Researcher: The target is a VOC family protein from Actinomycetota: MPGPRPQYREGYYGGFLLDPDGNSVEAVHYDAARRPGSIDHLWIRVADVVESKRFYETVAPHAGFRLNADTPDRAQFVGEAGSFSLVSGQPTEEAHLAFPASENGAVEAFHCALISAGYRDNGAPGERPVYHEGYYGAFVLDPDGNNVELVNHNRGS

The starting design is an 83-residue minibinder: MSSSRRTITVTLRYPDGSESVIARRNASRADVEYDLDAGIVEVTFFDAGGEPDMRVSFDVRDNPPVEVEETSGDVKTIRRVVR

Computed backbone of the complex, before any changes:
Amino acid sequence: MPGPRPQYREGYYGGFLLDPDGNSVEAVHYDAARRPGSIDHLWIRVADVVESKRFYETVAPHAGFRLNADTPDRAQFVGEAGSFSLVSGQPTEEAHLAFPASENGAVEAFHCALISAGYRDNGAPGERPVYHEGYYGAFVLDPDGNNVELVNHNRGS
Amino acid sequence: MSSSRRTITVTLRYPDGSESVIARRNASRADVEYDLDAGIVEVTFFDAGGEPDMRVSFDVRDNPPVEVEETSGDVKTIRRVVR
Repeated sequence: MPGPRPQYREGYYGGFLLDPDGNSVEAVHYDAARRPGSIDHLWIRVADVVESKRFYETVAPHAGFRLNADTPDRAQFVGEAGSFSLVSGQPTEEAHLAFPASENGAVEAFHCALISAGYRDNGAPGERPVYHEGYYGAFVLDPDGNNVELVNHNRGS
Repeated sequence: MSSSRRTITVTLRYPDGSESVIARRNASRADVEYDLDAGIVEVTFFDAGGEPDMRVSFDVRDNPPVEVEETSGDVKTIRRVVR
């Protein structure tokens, strides 16, 4: 369960919610005035780069990133502020990757697209006040079983 | 067998009181490397077998952290960052 939350400045959110069973990485949304400590690069290992690339290509238009480069054993995606890479190997397990969304409709579109493509549902679009007031998220599992989320925090606009 | 399943949390604390937090369940270790000249903090998590399986870089050029905290279970390690 989440503990006490830190105070935020308007236009900044840099915390992660931790639950007792998981780990998470959250790409944070900043206004244009300041970007403290943004994620520059993330990589994880995946069992099958081709399969995982297809999954993250389906996520990409909803999460504001695009495929930048790939080889048989690596794929790199880029967004406005940073990048993440999939690297072939024994897969990362039990990770939680969260991407920001600017409105609830984007969260819904993300989930609909991934479920329609045949990927595993891990939580329908909806409010999660246990994390904080206004938290609206949806969850799917990637090919290695990691939790991938789009979330609108409904803060800082 | 000696590899325990535990959550390792790394917190970067900034001068304005804000934080960047990353955590990894089922980790054996985390290494935190701070390159002051490049303005990068890199966190590498290691799986139960001792191999790196997740790495996150934070761009801190415009807001260098003043403190790095690592928590593993009930144990905390705190490093103050000094230029």

Where do they meet?

Modeller: The binder's fifth strand pairs, backbone to backbone, with the target strand running from Ser38 to Arg45. Its second strand reaches target loops around Asn23, Gly37 and Glu94. Every structure and effect on binding here comes from computation, not measurement.

Researcher: Binder Arg25, on the second strand, lies against target Asp21 to Asn23 and forms a salt bridge with target Glu94. Does Arg25Tyr retain, exceed or fall short of the starting design's binding?

Modeller: It is predicted to fall far short. No reliable bound arrangement emerges, so I can only infer that a rigid, bulky ring fits poorly between these loops.

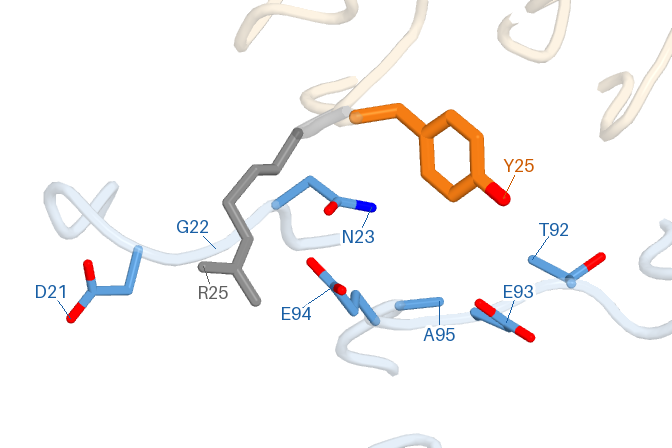
Arg25Tyr is overlaid on the earlier pose near target Asp21, Asn23 and Glu94, with the old side chain gray, the new orange and target residues blue. The close-ups each come from a single predicted structure, whose polar contacts are dashed; only those that persist from model to model count as bonds in the text.

Researcher: Binder Met54, on the fifth strand, nestles against target Val25, Leu42 and Ile44. Is binding lower or higher after Met54His?

Modeller: Lower, in the prediction, and the binder's placement becomes uncertain. Polar histidine probably suits this hydrophobic patch poorly.

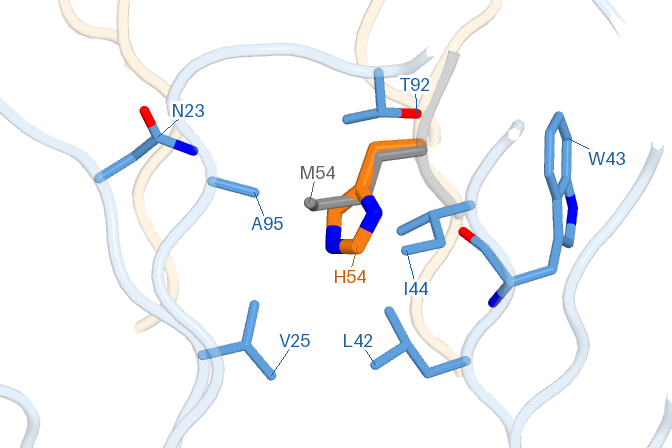
Met54His is overlaid on the earlier pose beside target Val25, Leu42 and Ile44.

Researcher: Binder Ala23, on the second strand, touches target Leu18. Would you estimate that Ala23Pro strengthens, weakens or preserves binding?

Modeller: Preserves it, by this estimate, so the change is not kept. Proline rests against target Gly22, Asn23 and Ser24, while contacts gained and lost elsewhere may cancel out.

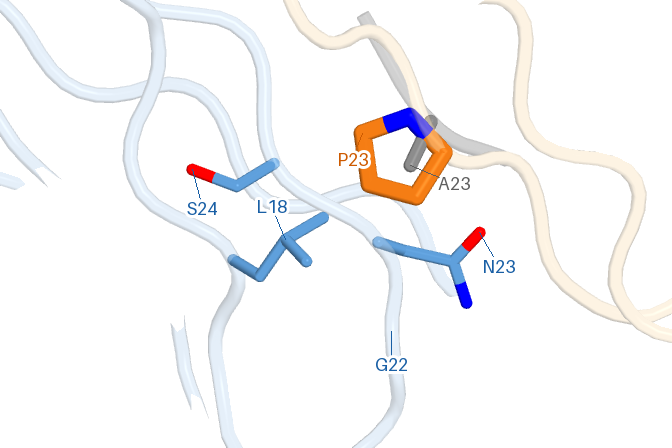
Ala23Pro appears with target Leu18, Gly22, Asn23 and Ser24.

Researcher: On the same strand, binder Glu19 only grazes target Tyr12. Would you anticipate weaker binding with Glu19Val?

Modeller: No, comparable binding is anticipated, and glutamate stays. Valine makes no lasting contact, which suggests a peripheral position.

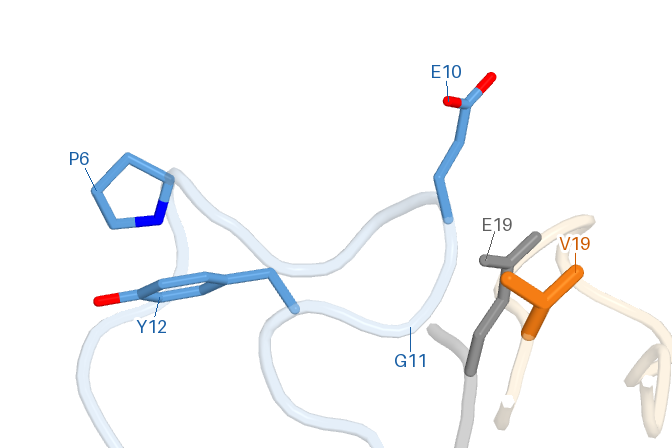
Glu19Val is shown near target Glu10 and Tyr12.

Researcher: Binder Arg24 hydrogen-bonds to the backbone of target Glu93. Does Arg24Lys reduce binding?

Modeller: No, predicted binding holds. The binder shifts, but lysine makes the same bond, so another long, positive donor seems to serve. Without a gain, arginine stays.

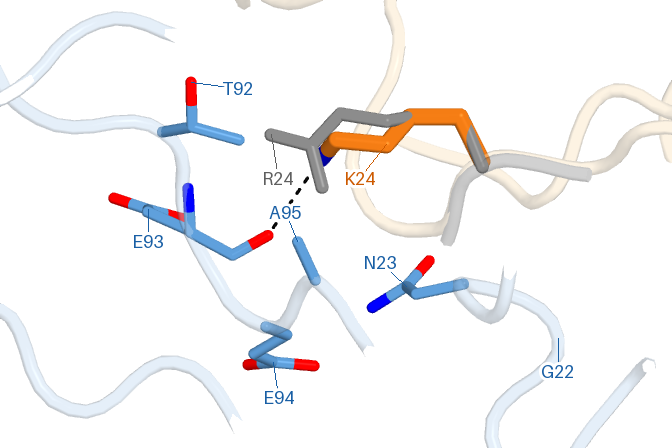
Arg24Lys is drawn beside target Glu93 and Glu94.

Researcher: Binder Asp47, on the fourth strand, forms a salt bridge with target Arg45, and binder Phe58, on the fifth, leans on target Ile39. Does Asp47Glu/Phe58Asn match, exceed or fall short of the working design?

Modeller: It falls far short in the prediction, with no dependable placement. Losing the aromatic contact or lengthening the acid could be responsible, and this variant cannot separate them.

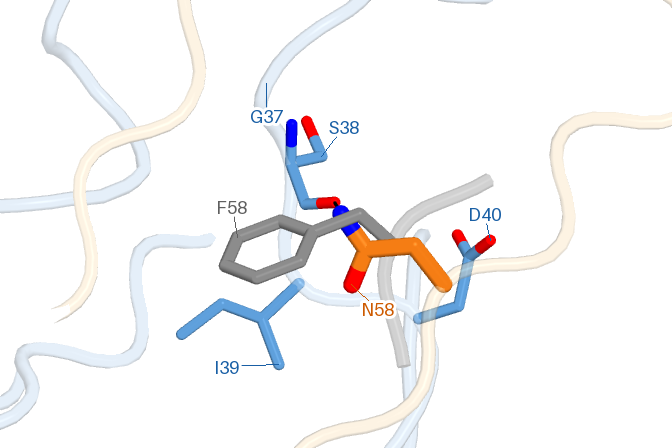
Phe58Asn appears beside target Gly37 through Asp40.

Researcher: Back at binder Arg25, with its bridge to target Glu94, is binding lower or higher after Arg25Thr?

Modeller: Neither; it is predicted to be essentially the same, and the change is dropped. Threonine still touches target Gly22 and Asn23 but lacks the bridge. Tyrosine's problem was therefore more likely shape than lost charge.

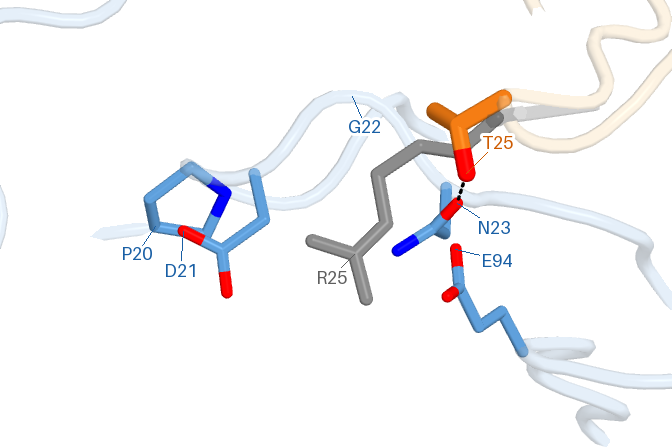
Arg25Thr is shown with target Gly22, Asn23 and Glu94.

Researcher: Binder Arg55, on the fifth strand, lies against target Trp43 and pairs with its backbone. What is your best estimate for Arg55Ile?

Modeller: Binding is preserved, by this estimate, and arginine remains. Isoleucine keeps both interactions, so a positive charge appears unnecessary here.

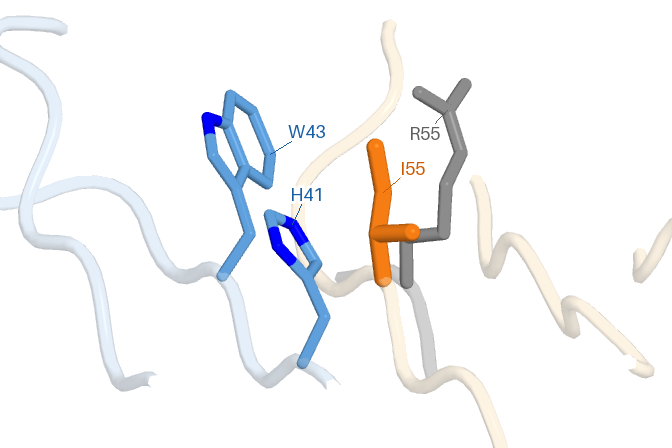
Arg55Ile is drawn with target His41 and Trp43.

Researcher: The backbone of binder Asp53 bonds to target Thr92, and binder Met54 occupies the hydrophobic patch. Would you expect Asp53Tyr/Met54Phe to bind less well?

Modeller: No, comparable binding is expected, and neither change is kept. Tyrosine retains the backbone bond and leans on target Thr92, while phenylalanine meets target Leu42 and Ile44. A ring can apparently fit at 54, which points to polarity as histidine's drawback.

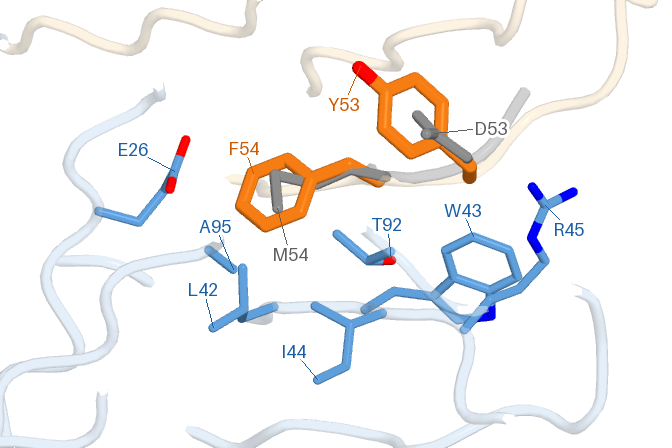
Asp53Tyr/Met54Phe appears with target Leu42, Ile44 and Thr92.

Researcher: Binder Ser57 pairs through its backbone with target Asp40 and His41. Does Ser57Gly reduce binding?

Modeller: No, it increases predicted binding, and this becomes the working design. The pairing persists, while on the fourth strand binder Ile40 now touches target Asp40 and binder Glu42 hydrogen-bonds to target His41. Glycine usually destabilizes a strand, but removing the side chain may let these neighbors approach.

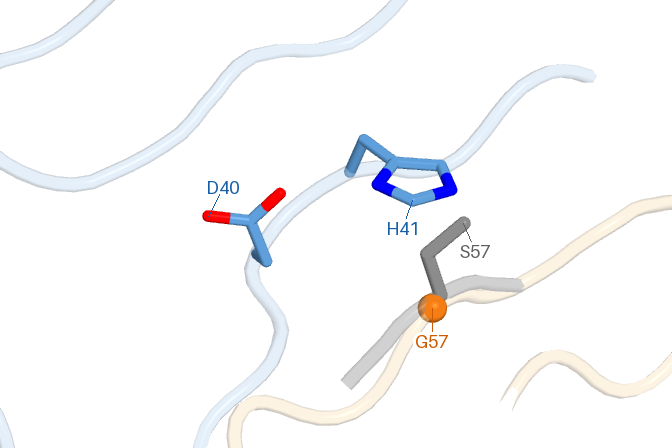
Ser57Gly is shown opposite target Asp40 and His41.

Researcher: In this design, binder Ala23 only brushes target Asn23 to Val25, and binder Met54 contacts target Leu42 and Ile44. Does Ala23Pro/Met54Leu retain, exceed or fall short of its binding?

Modeller: It exceeds it, as modelled, and both changes carry forward. The binder shifts, with proline against target Asp19 and leucine against target Leu42 and Ile44. Leucine may fill the patch with less flexibility than methionine. Proline alone was neutral, but that was before Gly57, so the credit remains with the pair.

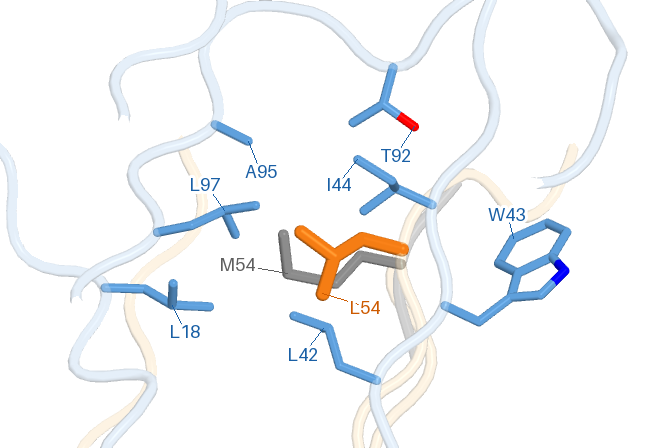
Met54Leu is drawn among target Leu18, Leu42, Ile44 and Thr92.

Researcher: Binder Asn26, in a loop, hydrogen-bonds to target Glu94, and binder Phe58 still rests on target Ile39. Is binding lower or higher after Asn26Tyr/Phe58Asn?

Modeller: Lower, by prediction, so both are discarded. The binder moves, tyrosine touches target Glu94 without the hydrogen bond, and asparagine loses target Ile39. Both variants containing Phe58Asn fare worse, suggesting that this hydrophobic contact matters, though neither isolates it.

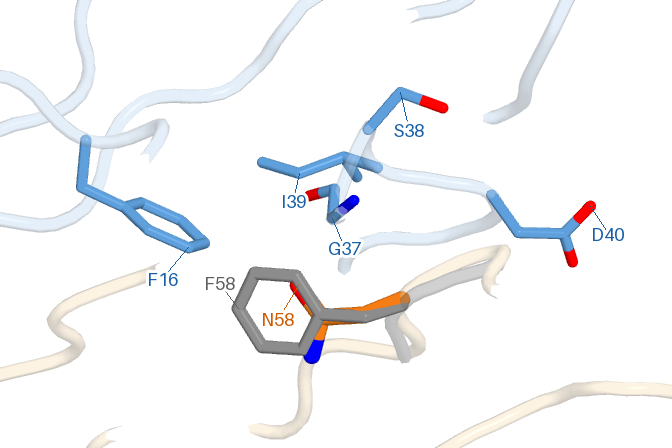
Phe58Asn appears near target Phe16, Gly37 and Ile39.

Researcher: Binder Arg55 still lies along target Trp43. Do you estimate that Arg55Gln strengthens, weakens or preserves binding?

Modeller: Strengthens, by this estimate, and it joins the working design. Glutamine keeps the pairing and packing and adds hydrogen bonds to target His41 and Trp43. Isoleucine's side chain cannot make those, which may explain its neutral result. The binder also shifts, and its Asp59 gains a salt bridge with target Arg34.

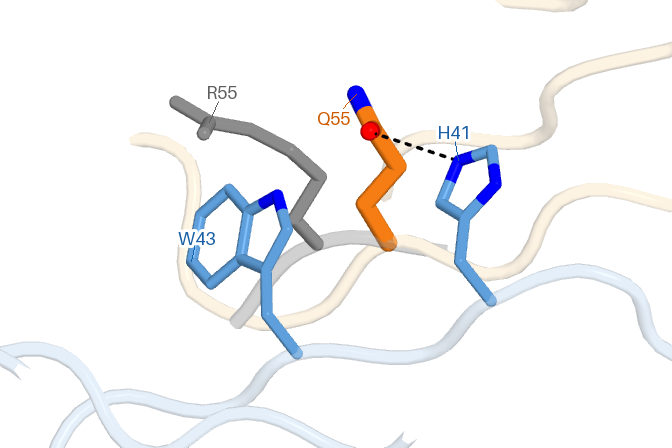
Arg55Gln is shown beside target His41 and Trp43.

Researcher: Binder Arg24 now bonds to the backbones of target Glu93 and Glu94, and binder Asn26 bonds to that same Glu94. Would you anticipate weaker binding from Arg24Lys/Asn26Arg?

Modeller: No, similar binding is anticipated, and the working design stands. Lysine loses the backbone bonds, while the new arginine forms salt bridges with both glutamates. The effects may offset each other.

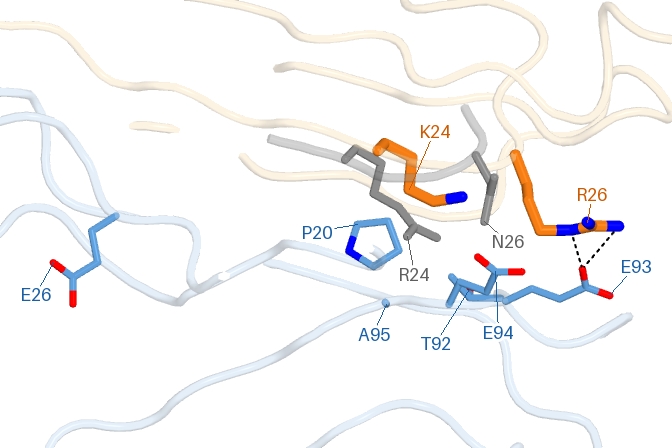
Arg24Lys/Asn26Arg is drawn with target Thr92, Glu93 and Glu94.

Researcher: Binder Glu42 touches target His41 and hydrogen-bonds to it. Does Glu42Arg reduce binding?

Modeller: No, computed binding holds, and glutamate stays. Arginine touches the histidine without bonding to it, and binder Asp59 loses its bridge to target Arg34. Neither polar interaction seems essential.

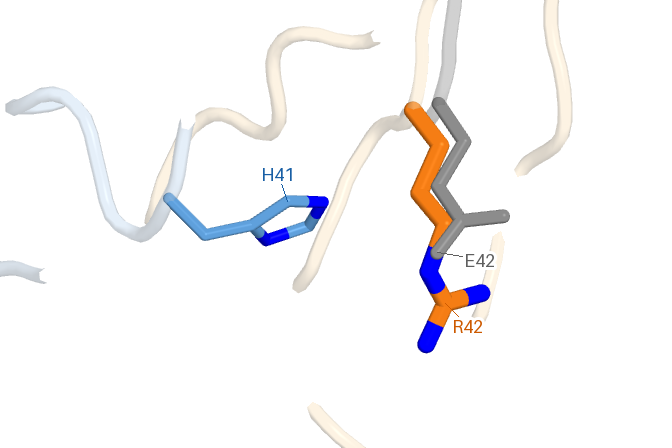
Glu42Arg appears next to target His41.

Researcher: On the second strand, binder Ser20 scarcely reaches target Gly37, and binder Arg25 bridges to target Glu94. Does Ser20Asn/Arg25Asn match, exceed or fall short of the working design?

Modeller: It is predicted to exceed it, and both changes are kept. Binder Asn20 settles against target Gly37 and bonds to its backbone, while binder Asn25 makes only glancing contact. The binder shifts, bringing its Ser18 to target Pro36 and its Asn63 to the backbone of target Arg35. A closer fit to that loop plausibly explains the gain, though either change could drive it.

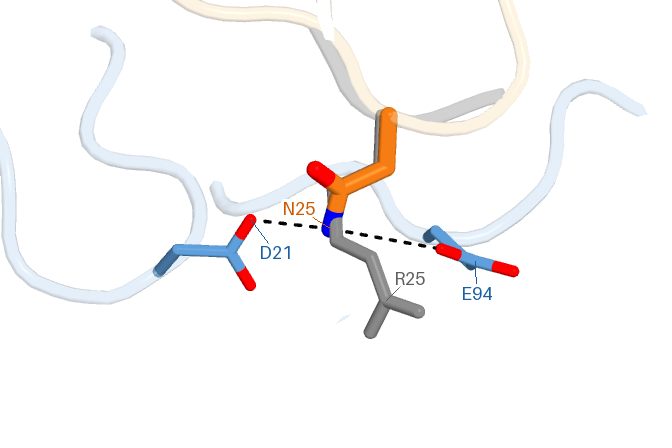
Arg25Asn is shown near target Asp21 and Glu94, with the old binder overlaid on the new pose.

Researcher: Binder Asp59 pairs with the backbone of target Ser38 but sits near the like charge of target Asp40. Is binding lower or higher after Asp59Asn?

Modeller: Neither; the prediction is about the same, so aspartate remains. Asparagine keeps the pairing and removes the repulsion, which was presumably minor.

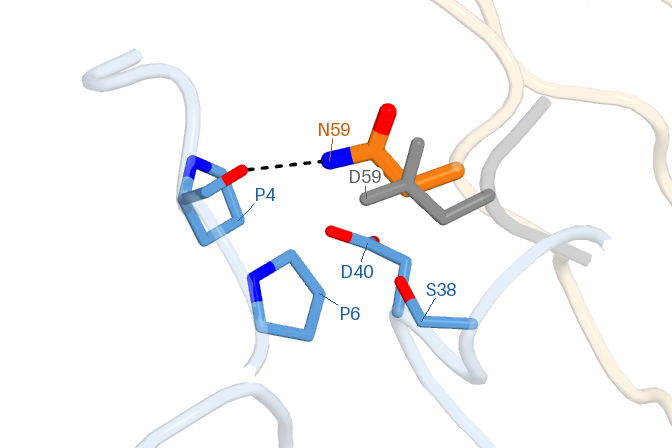
Asp59Asn is drawn with target Ser38 and Asp40.

Researcher: Binder Arg24 still bonds to the backbones of target Glu93 and Glu94. What is your estimate for Arg24Pro?

Modeller: It weakens binding, by this estimate, and is dropped. The binder shifts, and proline merely skims target Asp19. Proline cannot donate hydrogen bonds and may distort the strand here. The Arg24Lys/Asn26Arg variant also lost these bonds, but had new salt bridges that may have compensated.

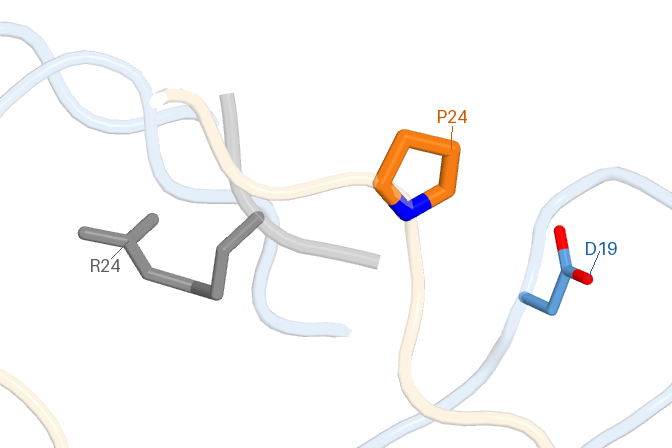
Arg24Pro appears near target Asp19, with the old binder overlaid on the new pose.

Researcher: Which design comes out best overall?

Modeller: The one carrying Ser20Asn/Ala23Pro/Arg25Asn/Met54Leu/Arg55Gln/Ser57Gly. It is predicted to bind far better than the start, with a confidently modelled interface: MSSSRRTITVTLRYPDGSENVIPRNNASRADVEYDLDAGIVEVTFFDAGGEPDLQVGFDVRDNPPVEVEETSGDVKTIRRVVR

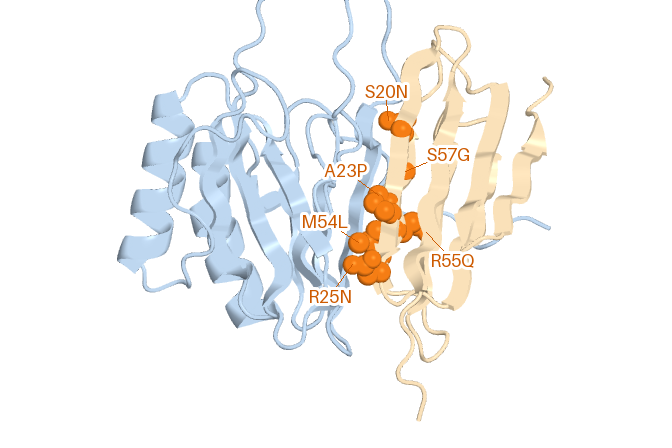
The whole final complex shows the target in pale blue and the binder in pale orange, with side chains that differ from the start as orange spheres.

Researcher: What does this target want from a binder?

Modeller: The predictions favor a strand that pairs with the target backbone at Ser38, Asp40, His41 and Trp43. Along it, binder position 54 suits a hydrophobic side chain such as leucine against target Leu42 and Ile44, while binder Val56 and Phe58 cover target Ile39. The clearest single gains come from glutamine at 55, which bonds to target His41 and Trp43, and glycine at 57, which seems to make room for the neighboring strand.

On the binder's second strand, they favor hydrogen-bond donors that reach the backbone of target loops: arginine at 24 for target Glu93 and Glu94, and probably asparagine at 20 for target Gly37. Charge appears to matter little at binder positions 19, 25, 42 and 59. The predictions argue against tyrosine at 25, histidine at 54, proline at 24 and, judging only from paired changes, asparagine at 58.